The target is a thermophilic glucose-6-phosphate isomerase from the Rhizobium/Agrobacterium group.

Target sequence: MILNAMNWDTLKHEYGLDAKRLMPWATLKAPFEGAWCVVRPNSQTTRHAHSDRELFIGVEGEALVTVGDEVHRIRKGDFLAIPPAVEHHVENPNSVDFQMMSLWWDNDLASRYLEGENVSHG

Starting minibinder sequence: MKRLSFEEFLEELRRQNPDDEAGKLERIDPADEAAFDRLDDAEFVVLYVMALQLGPMMRRIRGPDYSVQEFAIRVLHSIPAAR

Computed backbone of the complex, before any changes:
Amino acid sequence: MILNAMNWDTLKHEYGLDAKRLMPWATLKAPFEGAWCVVRPNSQTTRHAHSDRELFIGVEGEALVTVGDEVHRIRKGDFLAIPPAVEHHVENPNSVDFQMMSLWWDNDLASRYLEGENVSHG
Amino acid sequence: MKRLSFEEFLEELRRQNPDDEAGKLERIDPADEAAFDRLDDAEFVVLYVMALQLGPMMRRIRGPDYSVQEFAIRVLHSIPAAR
């Protein structure tokens, strides 16, 4: 396994959270993109929607995630799916960081990944 | 890549993770297999790569009682909710 170590000092502040994009890596091609995300204490992300399908996976701590008109609590080990074009955001009302992995994909992009693996005949 | 059956997919996860003792499923849950069979090819590829590339990391984060196969099944059931 090739180690891709986190540099916690170089997280980028995006959409109201601190993140490191995990993909694409030079040595890893995947049909999805992802980021390790940190939502700081007493903070929240911007509200947004996008055409990608998205999956949040709770890693440490807990937070509230609004998806459309539903509010869900996400904790360590929880999976939360976000359909395309649905407004969402994350709120951390707690005194410790909430950490999650966010993964997102477009089925057209994923289909091209599959075709790329079989590209020898075009 | 060629589409795998659910049984072949689970066996591939076991083969790639030989030290994953918690990943030994003794029988296939028909609900899991049905969900797997409803995936289109793009969704299968997302599941396959996510399970193989991220499963071991998630196992380390969650501890030895967590398996790559269990991670994969959680991803599998999350994909329809993201449609």

All structures here are computed rather than measured, so every effect on binding is a prediction.

The first mutant, M1N+R74W, has weaker predicted binding than the starting design, which remains the baseline. Binder Arg74, on helix 4, hydrogen-bonds to the backbone of target Gly77 and rests against Phe79. Tryptophan reaches target Leu55, Phe79 and Leu80 but gives up that bond, which binder Arg62 now supplies. The salt bridge from binder Glu43 to target Arg53 also disappears. Binder residue 1 only grazes the target in either form, so R74W is the likelier cause, though it is not tested alone.

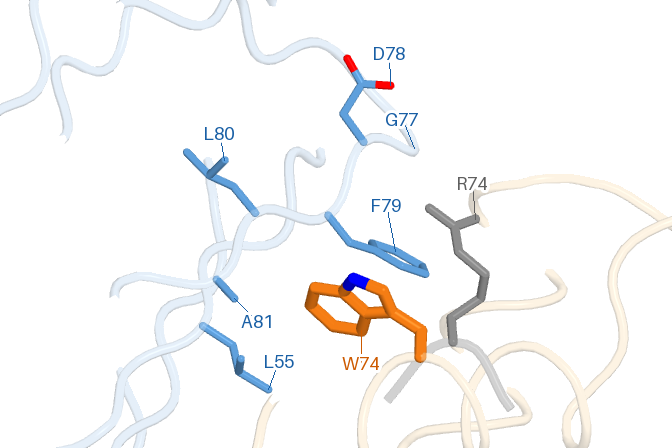
R74W near target Leu55, Gly77, Phe79 and Leu80, with the old side chain gray, the new one orange and target residues blue. Here and below, any dashes link polar atoms that lie close in one sampled model; the text counts only contacts that most of the models share.

E43Q lowers predicted affinity sharply. Binder Glu43, on helix 3, pairs with target Arg53, whereas glutamine finds no lasting partner, and several hydrophobic contacts elsewhere lapse. The two side chains are nearly the same size, which suggests that the negative charge is what matters.

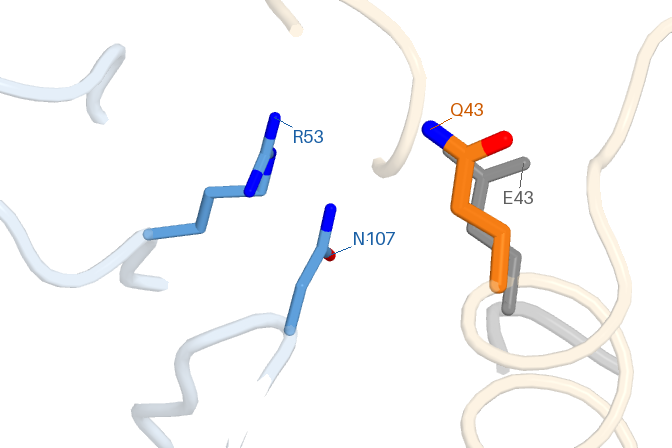
E43Q beside target Arg53 and Asn107.

The predicted effect of F71S is strongly negative. On binder helix 4, Phe71 lies against target Ile57 and Phe79. With serine there, the binder cannot be placed reliably on the target. A small polar group is probably unable to cover this hydrophobic patch as the ring does.

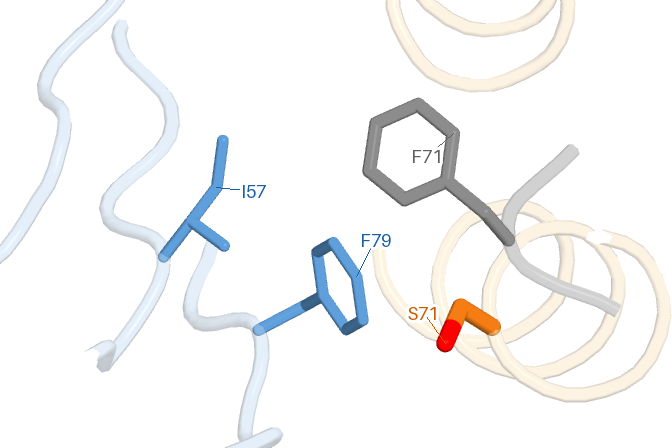
F71S with target Ile57 and Phe79.

With F6Y+A42L, predicted binding is stronger. On binder helix 3, Ala42 touches only target Ala110, while the longer leucine spans Asn107, Ala110 and Ser111 along a target helix. Binder Arg62 loses its contact with target Gly77, and position 6, on helix 1, has no persistent target contact before or after. Extra surface buried by leucine is a plausible explanation, but the substitutions are not separated. Both enter the baseline.

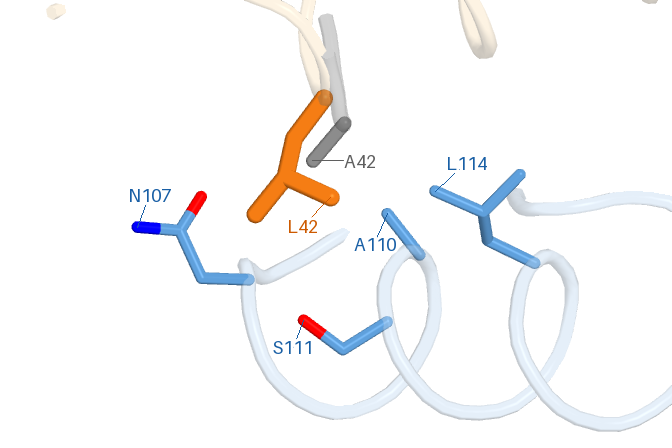
A42L against target Asn107, Ala110, Ser111 and Leu114.

L42Q+R74L gives much lower predicted affinity. Binder Gln42 still meets target Asn107 and Ala110 and hydrogen-bonds to Ser111. Binder Leu74 keeps the contact with target Phe79, but its side chain cannot donate a hydrogen bond to Gly77. Binder Arg62 again takes up that bond, while Met50 loses contact with target Trp105. The cost may come from partly burying a polar amide, from removing the arginine, or from both.

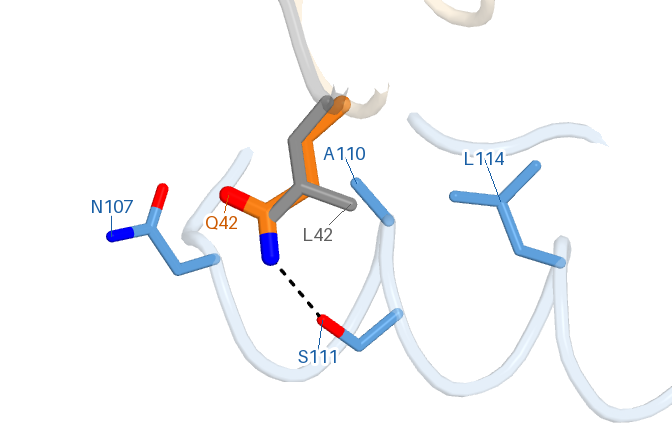
L42Q alongside target Asn107, Ala110, Ser111 and Leu114.

For I79F+A81I, the predicted effect is negative. Both positions lie on binder helix 4 and only skim the target in the baseline. The binder's new Phe79 settles against target Trp105, and its Ile81 against target Ala81. However, binder Glu43 loses its salt bridge, and binder Ser78 leaves target Leu55. The added bulk may shift the helix, costing more than the new contacts return.

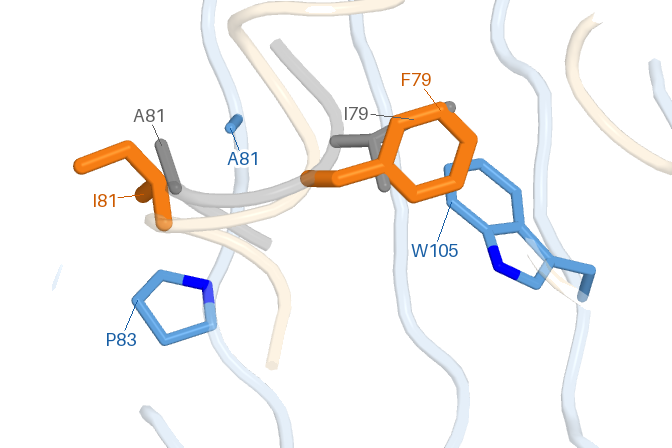
I79F and A81I near target Ala81, Pro83 and Trp105.

Predicted binding is far weaker for V49L+F71K. In the baseline, binder Val49 on helix 3 sits among target Ala30, Pro31, Phe32 and Tyr113, and binder Phe71 covers target Ile57 and Phe79. The mutant yields no trustworthy arrangement of the complex. The resemblance to F71S points toward loss of the ring, and leaves the effect of Leu49 unknown.

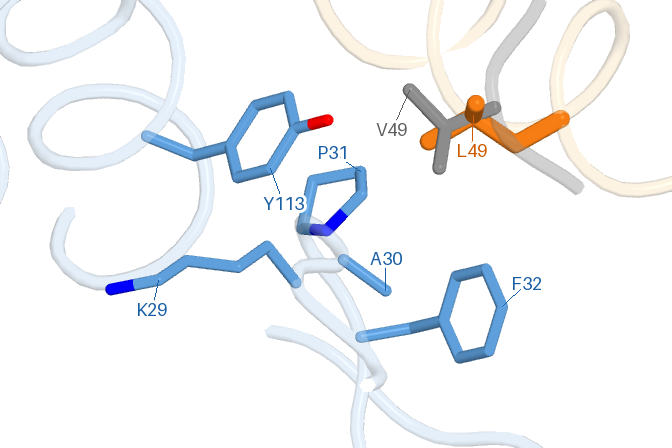
V49L among target Ala30, Pro31, Phe32 and Tyr113.

E43M has a large negative predicted effect. Methionine trades the salt bridge to target Arg53 for a contact with target Trp105. Neither a neutral polar side chain nor a hydrophobic one has replaced binder Glu43 without a heavy cost, strengthening the inference that this position calls for an acid.

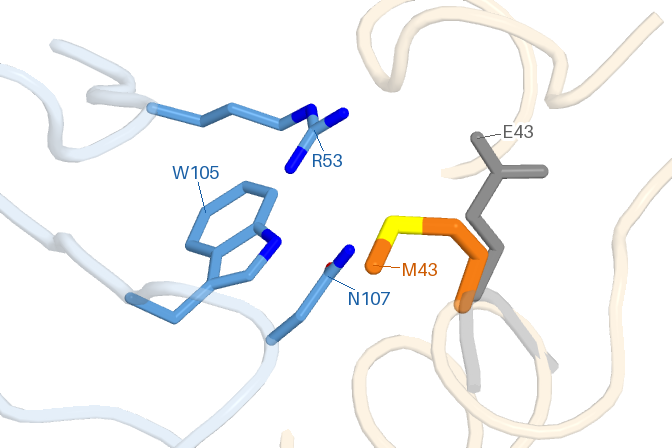
E43M with target Arg53, Trp105 and Asn107.

M50I+A82M leaves predicted affinity about the same, and is not carried forward. On binder helix 3, Ile50 touches target Phe32, Leu103 and Trp105, just as methionine does. On helix 4, where binder Ala82 hardly reaches the target, Met82 contacts target Arg53, Ala81 and Trp105 and hydrogen-bonds through its backbone to Arg53. The salt bridge from binder Glu43 is lost, and contacts along helix 3 rearrange. Gains and losses may cancel, perhaps because target Arg53 acquires another partner.

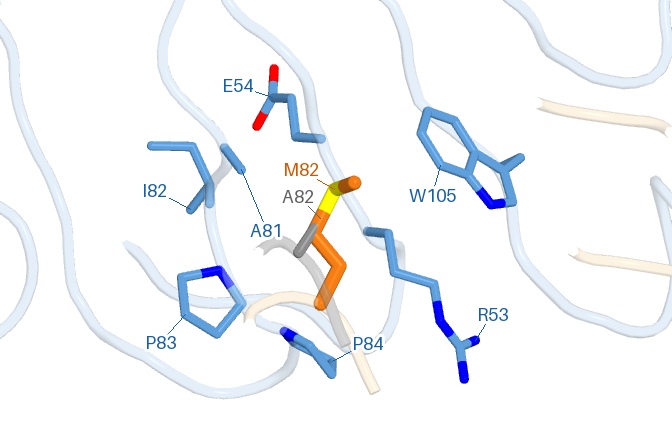
A82M near target Arg53, Ala81, Pro83 and Trp105.

Predicted binding is essentially unchanged by M57W, so the baseline keeps methionine. Binder Met57, farther along helix 3, leans on target Met101, and tryptophan adds target Trp36. There seems to be room for a large ring here, but an additional contact need not bring an advantage.

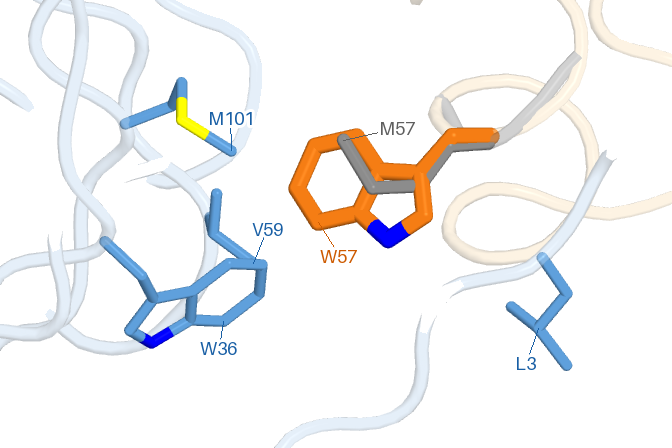
M57W beside target Trp36, Val59 and Met101.

V46E makes predicted binding much weaker. Binder Val46, on helix 3, nestles against target Pro31 and Trp105, and the glutamate mutant has no dependable docked position. The likely problem is burial: a carboxylate between these rings would shed its water without gaining a countercharge.

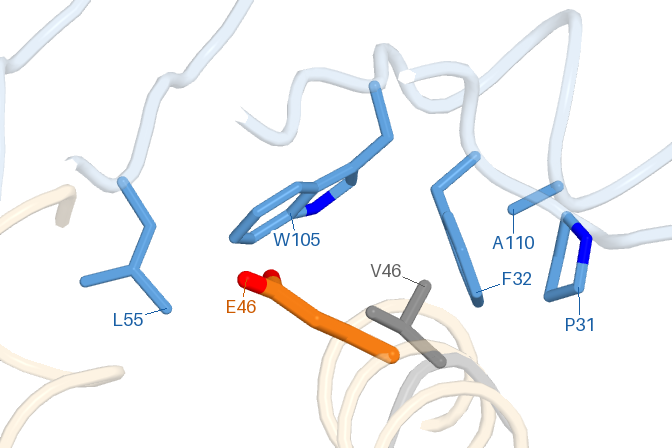
V46E, with the mutant overlaid on the earlier design's pose, near target Pro31, Phe32 and Trp105.

V49E gives higher predicted affinity and joins the baseline. Like valine, binder Glu49 contacts target Pro31 and Tyr113. It gives up target Ala30 and Phe32 but adds a hydrogen bond to Tyr113, which may outweigh both those losses and the nearby negative charge of target Glu117. Compare binder position 46, one helical turn away: the same substitution has the opposite effect there, plausibly because it lacks a suitably placed polar partner.

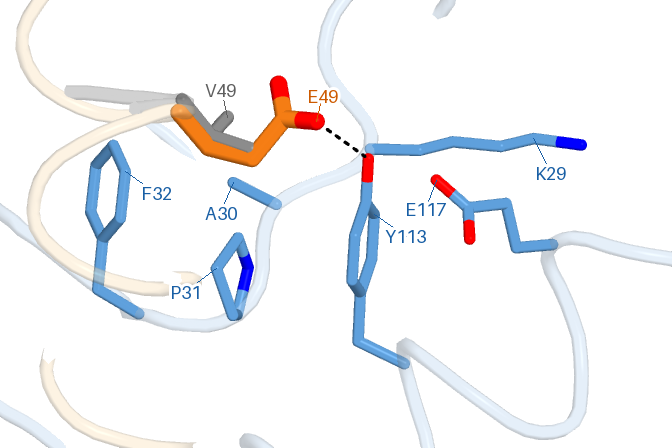
V49E among target Ala30, Pro31, Phe32, Tyr113 and Glu117.

Against this new baseline, Q53L has a negative predicted effect. Binder Gln53, on helix 3, only brushes the target loop from Leu28 to Ala30. Leucine makes closer contact with target Leu28 and Phe32, while binder Met58 separates from target Met101. Tighter packing at one point on the helix may disturb the fit farther along.

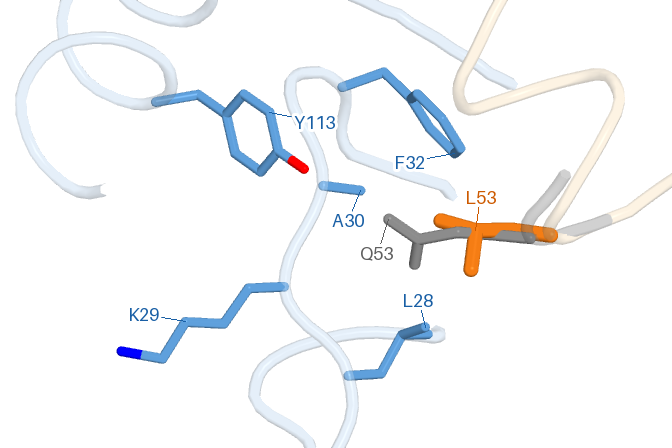
Q53L facing target Leu28, Lys29, Ala30 and Phe32.

Predicted affinity is lower for R27E+Q53L. Binder position 27 lies in a loop and holds no stable target contact with either charge. Binder Leu53 meets target Leu28, Ala30 and Phe32, and binder Met58 again loses target Met101. The result resembles Q53L alone, so the charge reversal offers no evident rescue.

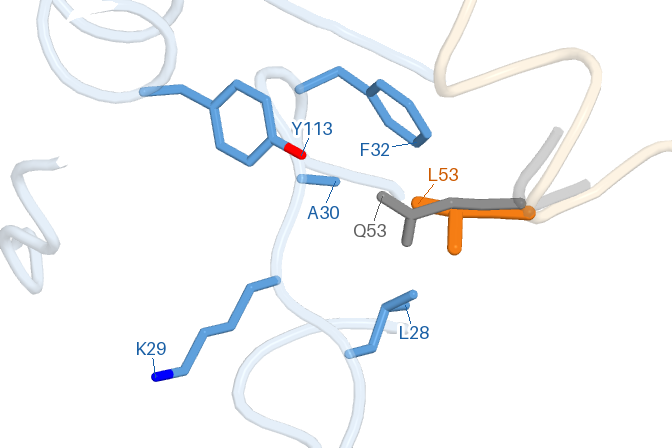
Q53L in the double mutant, with target Leu28, Ala30 and Phe32.

M58D+R83K weakens predicted binding greatly. On binder helix 3, Met58 rests on target Met101, whereas the short, charged aspartate only glances off target Ile57. At the binder's C terminus, Arg83 makes faint contact with target Arg53, Pro83 and Pro84, which lysine does not sustain. New contacts from binder Ile61, Ile79 and Ala82 do not compensate. Placing a charge at a hydrophobic patch is the more probable cause, although neither substitution is isolated.

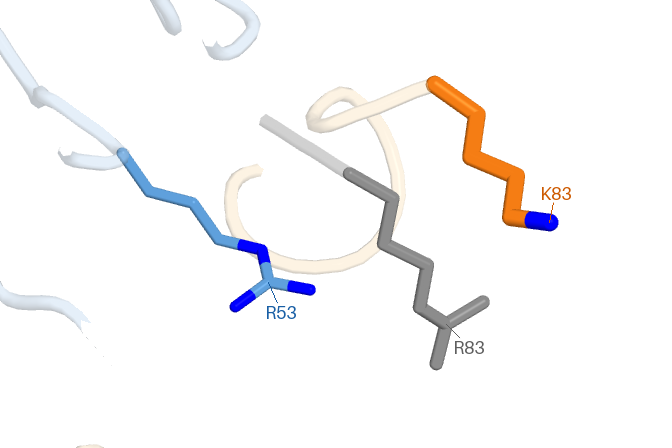
R83K near target Arg53.

The predicted effect of E26V is roughly neutral, and the baseline stands. Neither glutamate nor valine at this binder loop position engages the target consistently, which may explain why so large a chemical change matters so little.

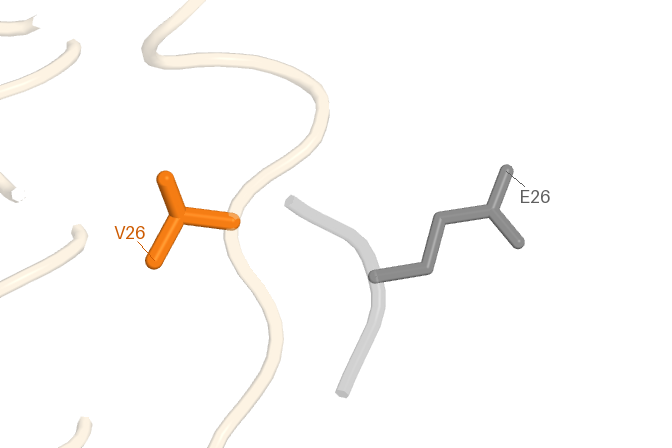
E26V, with the old binder overlaid on the new pose and no target residue near enough to draw.

With V46F, predicted affinity is far lower. Binder Phe46 keeps valine's contact with target Trp105 but exchanges Pro31 for Phe32. Elsewhere, binder Met50, Met58 and Ser78 lose their contacts with target Trp105, Met101 and Leu55, respectively. The ring may wedge the surfaces apart. Together with V46E, this suggests a site that is sensitive to both size and charge.

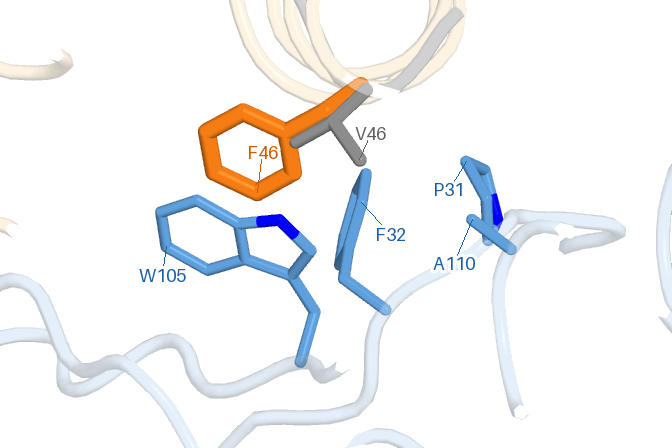
V46F among target Pro31, Phe32, Trp105 and Ala110.

The best design overall carries F6Y+A42L+V49E. Its predicted binding is stronger than that of the starting design, and its interface is modelled with confidence.

Final sequence: MKRLSYEEFLEELRRQNPDDEAGKLERIDPADEAAFDRLDDLEFVVLYEMALQLGPMMRRIRGPDYSVQEFAIRVLHSIPAAR

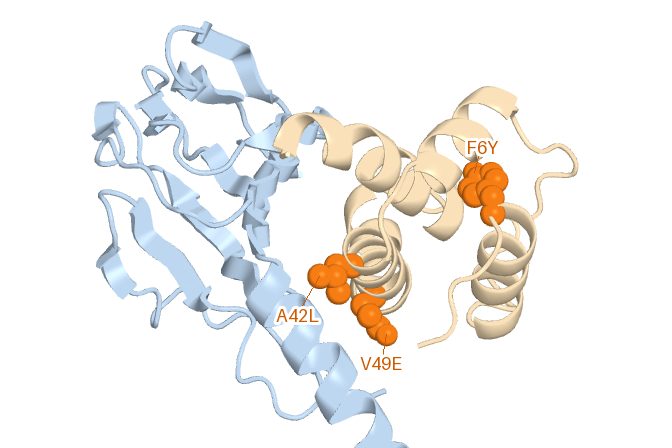
The whole final complex, with the target pale blue, the binder pale orange and the F6Y, A42L and V49E side chains as orange spheres.

For this target, the predictions favor a largely hydrophobic face on binder helices 3 and 4. Position 46 suits a compact nonpolar side chain against target Pro31 and Trp105, and position 71 an aromatic ring over target Ile57 and Phe79. Binder Val45 contacts target Pro31, Tyr113 and Leu114, binder Met50 and Leu54 cover target Phe32 and Leu103, and binder Met57, Met58 and Ile61 cover the patch formed by target Trp36 and Met101. Position 57 also tolerates tryptophan. Leucine at 42 and methionine at 58 appear favorable, though the evidence comes from double mutants.

The predictions also favor polar binder residues that have specific partners: glutamate at 43 for target Arg53, glutamate at 49 for target Tyr113 and, less certainly, arginine at 74 for the backbone of target Gly77. They argue against neutralizing binder position 43, putting charge or bulk at 46, making 71 polar, or placing leucine at 53, and probably against an acid at 58 or enlarging 79 and 81 together. New hydrophobic contacts should always be weighed against the existing ones they displace.